The starting design is a 92-residue helical minibinder aimed at a minor capsid protein, and the modelling cannot place it on that target with any confidence. All structures and binding outcomes here are computed, and none has been measured.

The target sequence: MNGVKPIPAELLTDGAVLLTPTGSGYLRDNLDSVRIVRVSAITDYTTGRTRDCTELVMYFDCVNSSPSGTEFAAGQSLEYCGETYEVVSAELFAGEDPHHWRVKARKTGGEHI

The starting binder sequence: SKELKKEARLFYEVIKYSHNLAELFGKTLQNMNKKDAKELMGNLFKELKKDKEVSKKDILEIFSIILSNSVRAVDVFKELMQTDKEFKKFFN

The two are predicted to dock like this:
């Protein structure tokens, strides 16, 4: 048995729309079989205050999620449940082959301070 | 239960290679009742402990991530420390 397995499809319960900027608009890709977790608050360690900031963490499996070969980067956006989130980081986790992406996105219009 | 054993197995098979996915496990526990969350966490621990290629350091790191991502997970962990002898021995 190969020791590295894709994220099981049973855990990939969500969908979203990936928006990739083009010169005058956006390329839209329907993402299927992904997993999305919402994080509704971020504590500011300097002040101890919780900022009203909604973040998504999306897991995209390189085998079981679609479309196959999708890549992610800061500057893209995700539409999820009628709301738009700006991608702030995208990390590819790989051993010998790509395994999955972890994409973090924050709600458009969220306050920095 | 049979479903909770299967779910723990699914998480085990991916978390052993990608410890960051313990974050997802923690969030999953947050959406469960306490009894089921306890069973699921206990089942994940058993799968990880059985695997000779998963070190104690790996298990400690995985659980650190879980506990950082769910208040429910902290409560359940404390309960397991009091009710599961192998769990207590491992994390003590």
């Amino acid at each position: 048995m190969n020791g590295v397995k894709p994220i099981p499809a049973e855990l990939l319960t969500d969908g979203a729309v990936l928006l990739t900027p083009t010169g005058s608009g956006y390329l839209r890709d329907n993402l299927d079989s992904v997993r999305i977790v919402r994080v509704s608050a971020i504590t500011d360690y300097t002040t101890g205050r919780t900022r009203d900031c909604t973040e998504l963490v999306m897991y995209f499996d390189c085998v079981n999620s679609s479309p196959s070969g999708t890549e992610f980067a800061a500057g893209q956006s995700l539409e999820y449940c009628g709301e738009t989130y700006e991608v702030v980081s995208a990390e590819l986790f790989a051993g010998e082959d790509p395994h999955h992406w972890r994409v973090k996105a924050r709600k458009t219009g969220g306050e920095h301070i | 239960s049979k479903e909770l054993k299967k779910e723990a197995r699914l998480f085990y098979e991916v978390i052993k290679y990608s410890h960051n996915l313990a974050e997802l496990f923690g969030k999953t526990l947050q959406n469960m009742n306490k009894k089921d969350a306890k069973e699921l966490m206990g089942n994940l621990f058993k799968e990880l402990k059985k695997d000779k290629e998963v070190s104690k350091k790996d298990i400690l790191e995985i659980f650190s991530i879980i506990l950082s991502n769910s208040v429910r997970a902290v409560d359940v962990f404390k309960e397991l420390m009091q009710t599961d002898k192998e769990f207590k021995k491992f994390f003590n």

The first mutant changes N to D at position 20, in the binder's second helix. Without a settled pose, the asparagine has no contacts we can assign. The mutation is predicted to improve binding, and this becomes the running best. The binder now docks, with D20 lying against the target's F93 and hydrogen bonding to its H100. A carboxylate may be a better partner for that histidine than an amide.

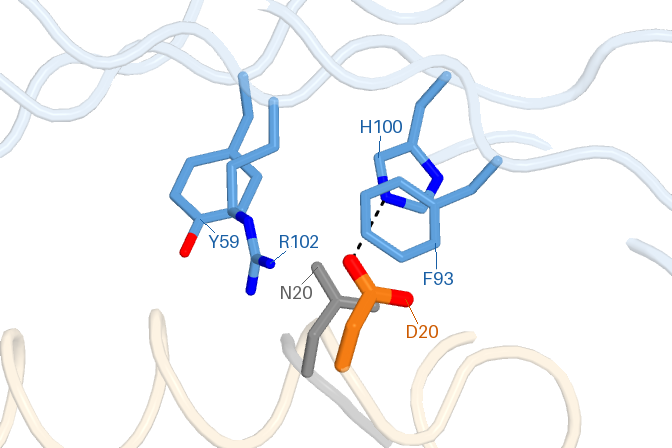
N to D at position 20, with the old side chain in gray, the new one in orange, and target residues Y59, F93, H100 and R102 in blue. Each close-up shows one of several predicted models, with close polar atoms joined by dashes; only those that persist from model to model count as bonds in the text.

Next, E to Y at position 13 comes together with D to P at position 20. E13, in the binder's first helix, forms a salt bridge with target K5, while D20 meets target F93 and H100. The pair is predicted to impair binding severely, and no reliable pose remains. Both charges are gone and proline constrains the backbone, so either mutation could be responsible.

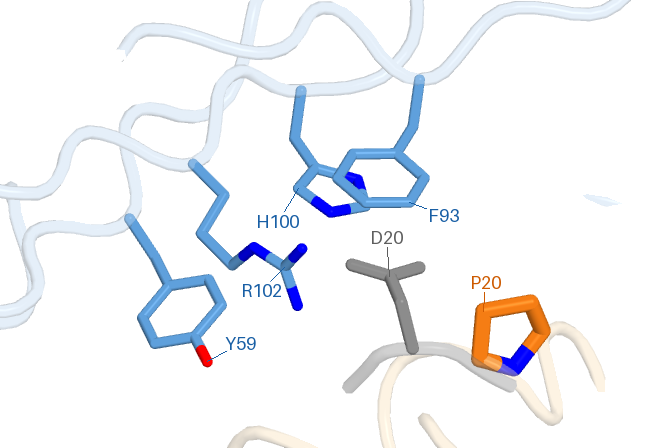
D to P at position 20, beside target Y59, F93, H100 and R102.

T to K at position 28 replaces a second-helix threonine that hydrogen bonds to target R35. Binding is predicted to be greatly impaired. The binder no longer finds a definite position, plausibly because lysine brings a positive charge up to an arginine.

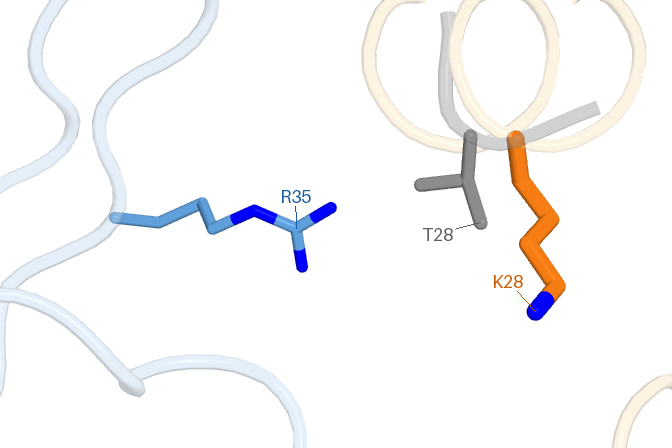
T to K at position 28, next to target R35.

In the first helix, V to M at position 14 alters a side chain that rests on the target's I7 and P8. The prediction is a large impairment of binding, with the docking now uncertain. Methionine is also hydrophobic, but it may be too long for the space that valine occupies.

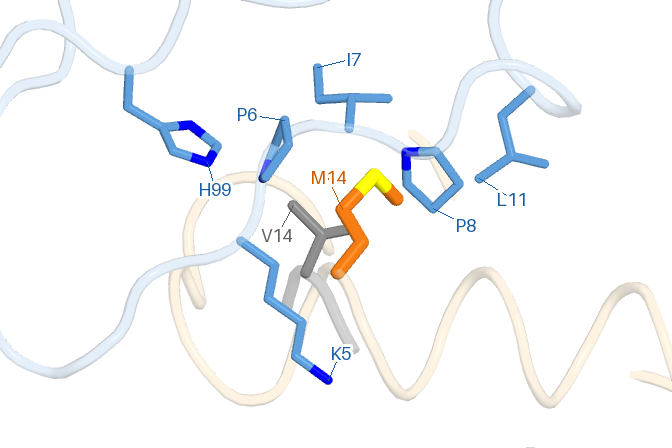
V to M at position 14, with target residues including I7, P8 and L11.

A turn earlier, L to V at position 10 shortens a residue in contact with target P8, E10 and L11. This is predicted to impair binding sharply, and the complex loses its defined arrangement. Valine branches closer to the backbone and probably cannot reach across that patch as leucine does.

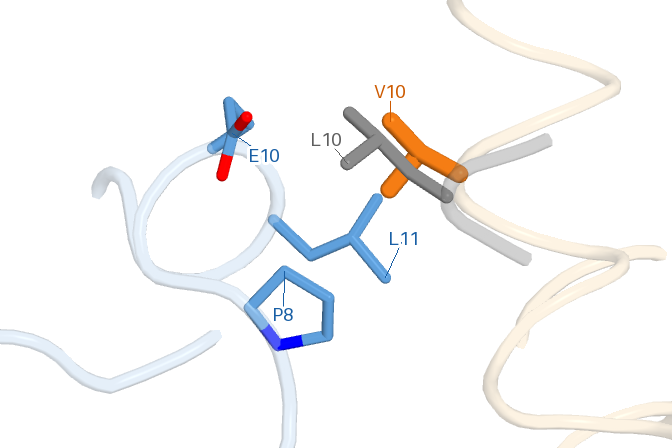
L to V at position 10, facing target P8, E10 and L11.

S to D at position 18 falls in the loop between the first two helices, where serine only grazes the target's H99 and H100. Predicted binding is heavily impaired. With no dependable pose, there are no contacts to explain why, though a short, charged side chain might lose water here without reaching a partner.

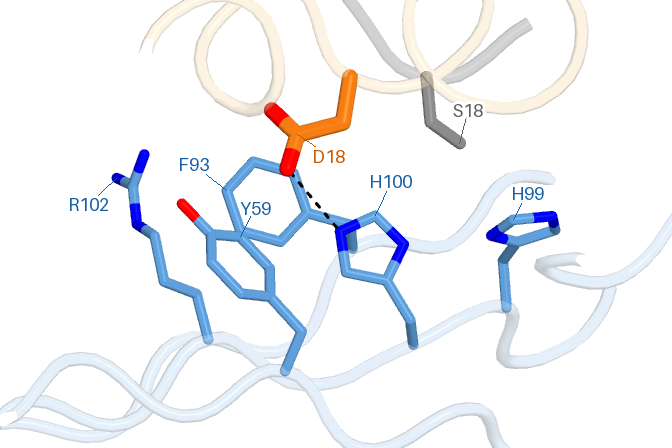
S to D at position 18, with target residues including H99, H100 and R102.

F to G at position 11 removes a first-helix ring that leans on target L11. The change is predicted to impair binding greatly, and leaves the binder's placement unresolved. Glycine offers no side chain for packing and tends to loosen helices, and both effects could contribute.

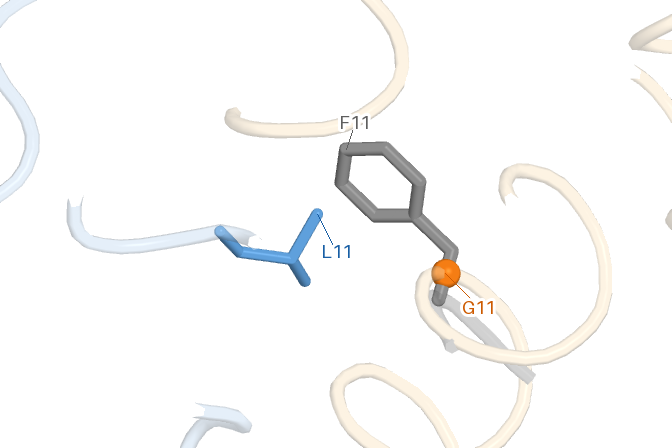
F to G at position 11, laid onto the earlier design's pose beside target L11.

Another mutant combines L to F at position 10 with S to V at position 18. The leucine covers target P8, E10 and L11, and the serine brushes target H99 and H100. A severe impairment of binding is predicted, without a trustworthy pose. The ring may be too bulky, or valine may suit the loop poorly, but this pair cannot separate the two.

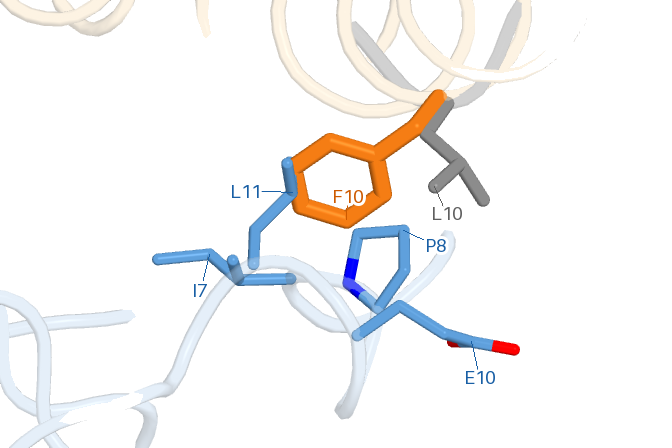
L to F at position 10, laid onto the earlier design's pose with target I7, P8, E10 and L11.

S to Q at position 18 lengthens that same serine at the fringe of target H99 and H100. Binding is predicted to improve, so Q18 joins D20 in the running best. The glutamine now packs against both histidines. Its longer, neutral side chain seems to close a gap that serine leaves and that aspartate or valine would struggle to span.

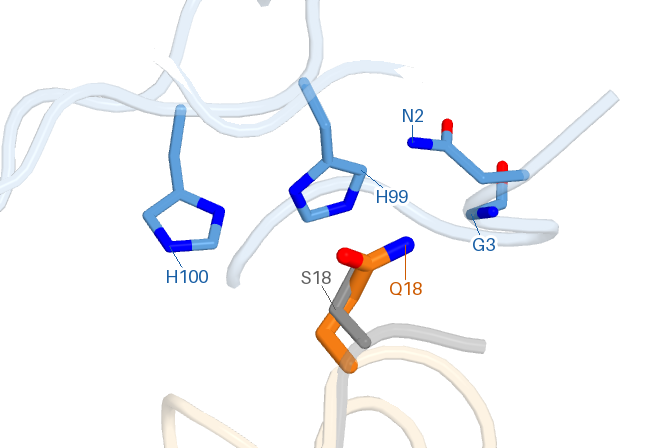
S to Q at position 18, among target N2, G3, H99 and H100.

L to W at position 24 enlarges a second-helix residue that lies against target R35 and Y59, with its backbone hydrogen bonded to that tyrosine. The mutation is predicted to impair binding badly. No clear docking survives, which suggests there is too little room for an indole ring.

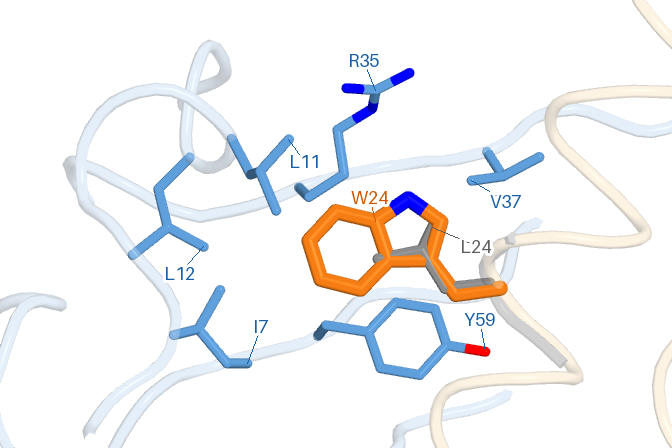
L to W at position 24, with target residues including R35, V37 and Y59.

L to I at position 10 moves only a branch point in the side chain touching target P8, E10 and L11. Predicted binding is greatly impaired. Isoleucine meets the same residues, so the contacts alone do not explain the loss. Taken with the valine result, it suggests that branching next to the backbone suits either the helix or the local fit poorly.

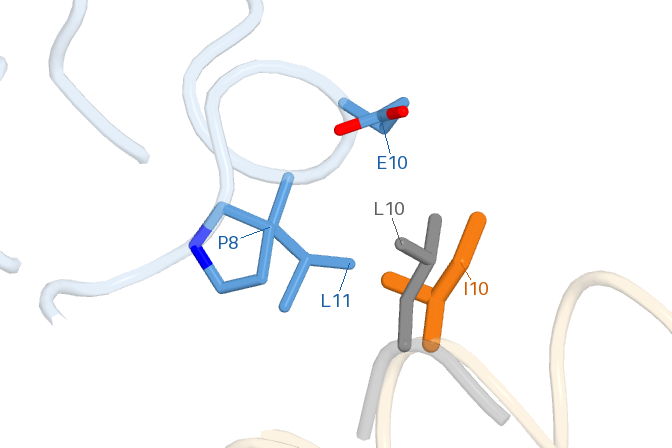
L to I at position 10, against target P8, E10 and L11.

L to Y at position 21 is then paired with L to E at position 24. In the second helix, L21 nestles against target I7, Y59 and H100, while L24 contacts target R35 and Y59. Together they are predicted to impair binding severely, and the pose becomes indeterminate. Both put polar groups where leucine was packed, a likely cost that cannot be assigned to either alone.

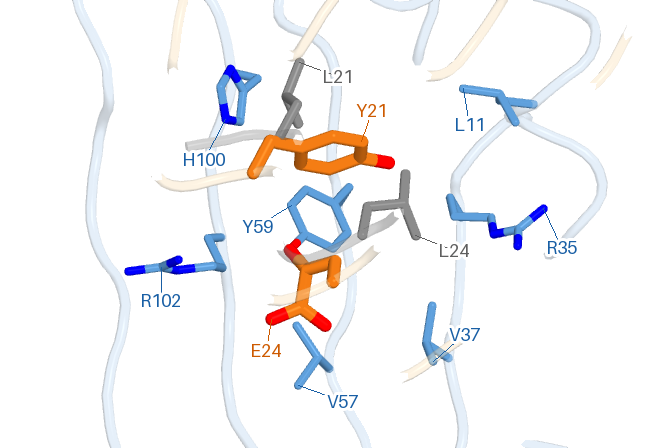
L to Y at position 21 and L to E at position 24, with target residues including R35, Y59 and H100.

V to I at position 14 adds a single carbon to the residue resting on target I7 and P8. The predicted result is a large impairment of binding. Isoleucine keeps those neighbours, but the binder's E23 loses its salt bridge to target K104. As with methionine, space looks tight, and the extra bulk may shift the binder enough to disturb a distant contact.

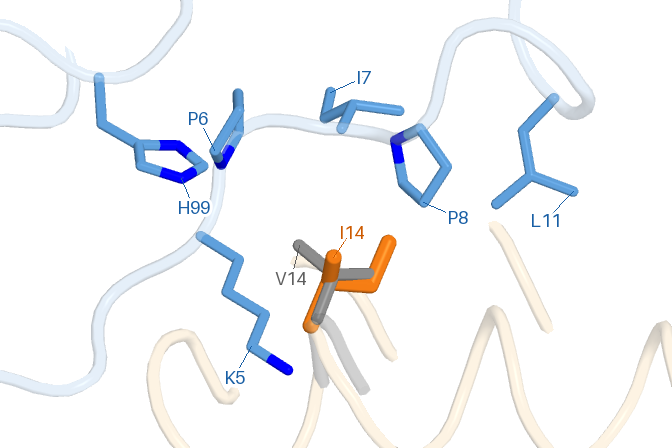
V to I at position 14, with target residues including I7, P8 and H99.

K to L at position 27 replaces a second-helix lysine lying across V37, V39 and V57 on the target's strands. This is predicted to improve binding, and L27 is carried into the running best. Leucine touches target V37 and V57 but no longer V39. The likely benefit is that a hydrophobic patch is now covered without a charge being held beside it.

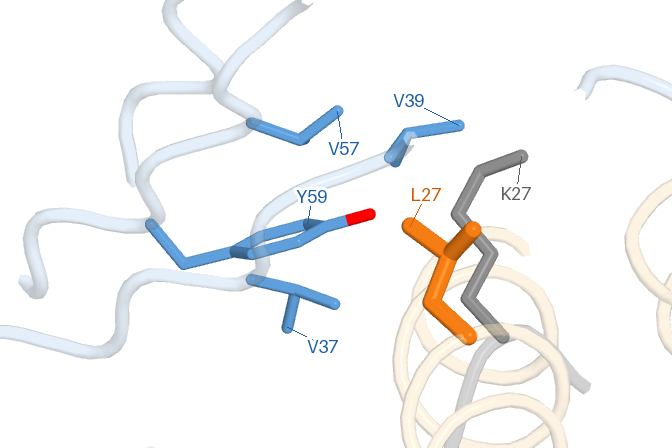
K to L at position 27, over target V37, V39, V57 and Y59.

The next mutant has D to P at position 20 and T to E at position 28. D20 sits on target F93 and hydrogen bonds to target H100, while T28 hydrogen bonds to target R35. Binding is predicted to be strongly impaired. E28 does form a salt bridge with that arginine, and the binder's Y17 gains contact with target K5, but proline keeps only the F93 contact. The lost hydrogen bond is a reasonable suspect, although proline is never tested alone.

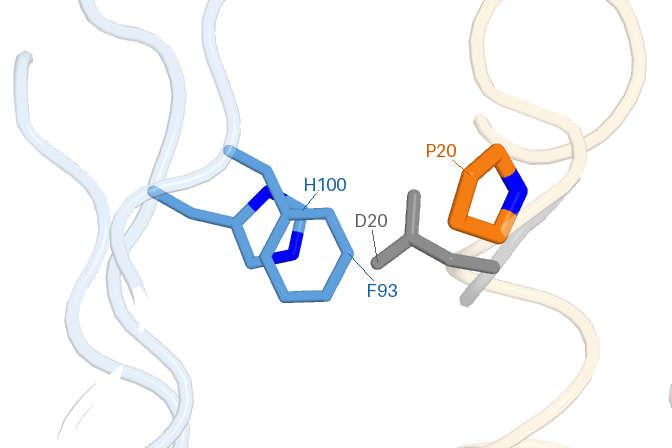
D to P at position 20, next to target F93 and H100.

L to V at position 27 trims the leucine covering target V37 and V57. It is predicted to impair binding by a wide margin. Valine reaches only V37, and elsewhere binder Q18 loses target H99 while binder L24 loses target R35. Hydrophobicity is apparently insufficient without the length that lysine and leucine both provide.

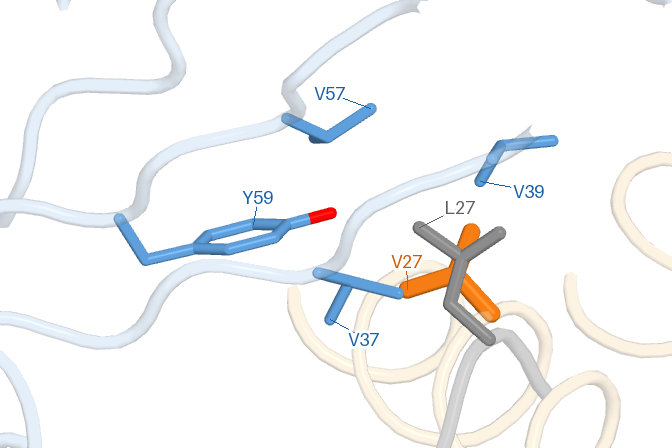
L to V at position 27, over target V37, V39, V57 and Y59.

L to E at position 24, now on its own, replaces the leucine against target R35 and Y59. A large impairment of binding is predicted, and the binder has no settled placement. Despite the nearby arginine, an acid seems a poor substitute for nonpolar packing. With the tryptophan result, this points to a site suited to a medium-sized hydrophobic residue.

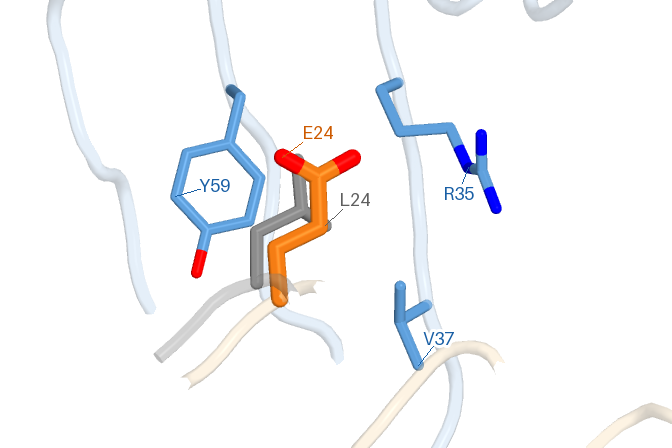
L to E at position 24, beside target R35, V37 and Y59.

T to I at position 28 arrives with K to Q at position 88. T28 hydrogen bonds to target R35, whereas K88, in the binder's sixth helix, makes no lasting target contact. The combination is predicted to improve binding, and both mutations enter the running best. I28 packs against the arginine, binder L24 recovers a backbone hydrogen bond to target Y59 that had lapsed, and Q88 still has no steady partner. Isoleucine is the likelier contributor, perhaps by covering the arginine's nonpolar stem, but no mutant isolates it.

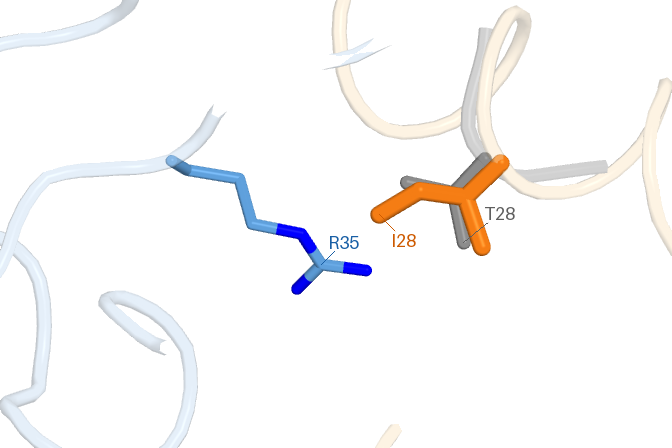
T to I at position 28, next to target R35.

F to Q at position 11 puts an amide in place of the ring touching target L11. Predicted binding is severely impaired. Glutamine still meets that leucine, binder Q18 gains contact with target V4, and binder N31 hydrogen bonds to the backbone of target R38, so the contacts do not account for the result. As with glycine, the loss of hydrophobic bulk may be what matters.

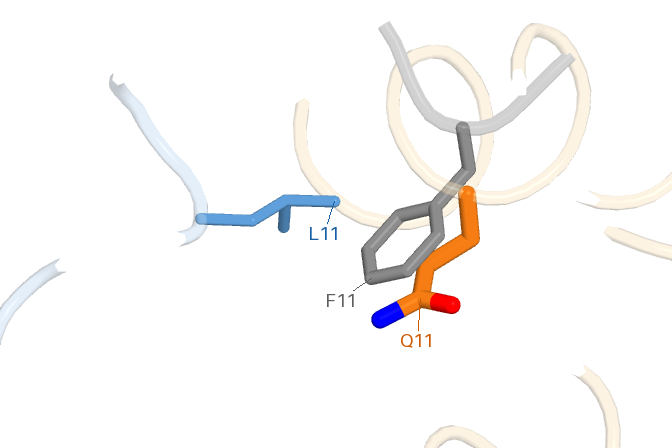
F to Q at position 11, next to target L11.

The best design overall carries S to Q at position 18, N to D at position 20, K to L at position 27, T to I at position 28 and K to Q at position 88. Its binding is predicted to be greatly improved over the start, and its interface is modelled with confidence.

Its sequence: SKELKKEARLFYEVIKYQHDLAELFGLILQNMNKKDAKELMGNLFKELKKDKEVSKKDILEIFSIILSNSVRAVDVFKELMQTDKEFQKFFN

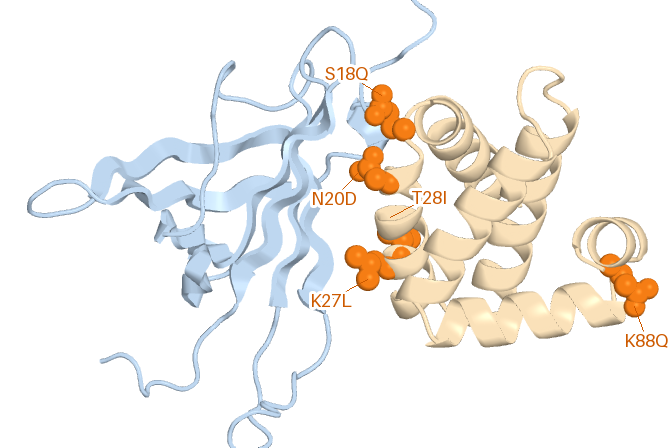
The whole final complex, with the target in pale blue, the binder in pale orange, and side chains that differ from the start as orange spheres.

For this target, the predictions favor two binder helices with closely fitted hydrophobic side chains. On the first, that means leucine at 10, phenylalanine at 11 and valine at 14, covering the target's I7, P8, E10 and L11. On the second, it means leucines at 21 and 24 around target Y59, a leucine at 27 long enough to reach target V37 and V57, and probably isoleucine at 28 against target R35.

Around that core, the predictions favor aspartate at 20 for target F93 and H100, and glutamine at 18 for target H99. The modelled interface also pairs binder E13 with target K5, binder E23 with target Y59, R102 and K104, and binder Y17 with target G3 and V4, though none of these is tested individually.

They disfavor enlarging position 14, branching near the backbone at 10, removing the ring at 11, shortening 27 to valine, and placing aspartate at 18, tryptophan or glutamate at 24, or lysine at 28. Proline at 20 is suspect as well. Above all, they favor the exact shape of each hydrophobic side chain, since even swaps among leucine, isoleucine and valine carry large predicted costs.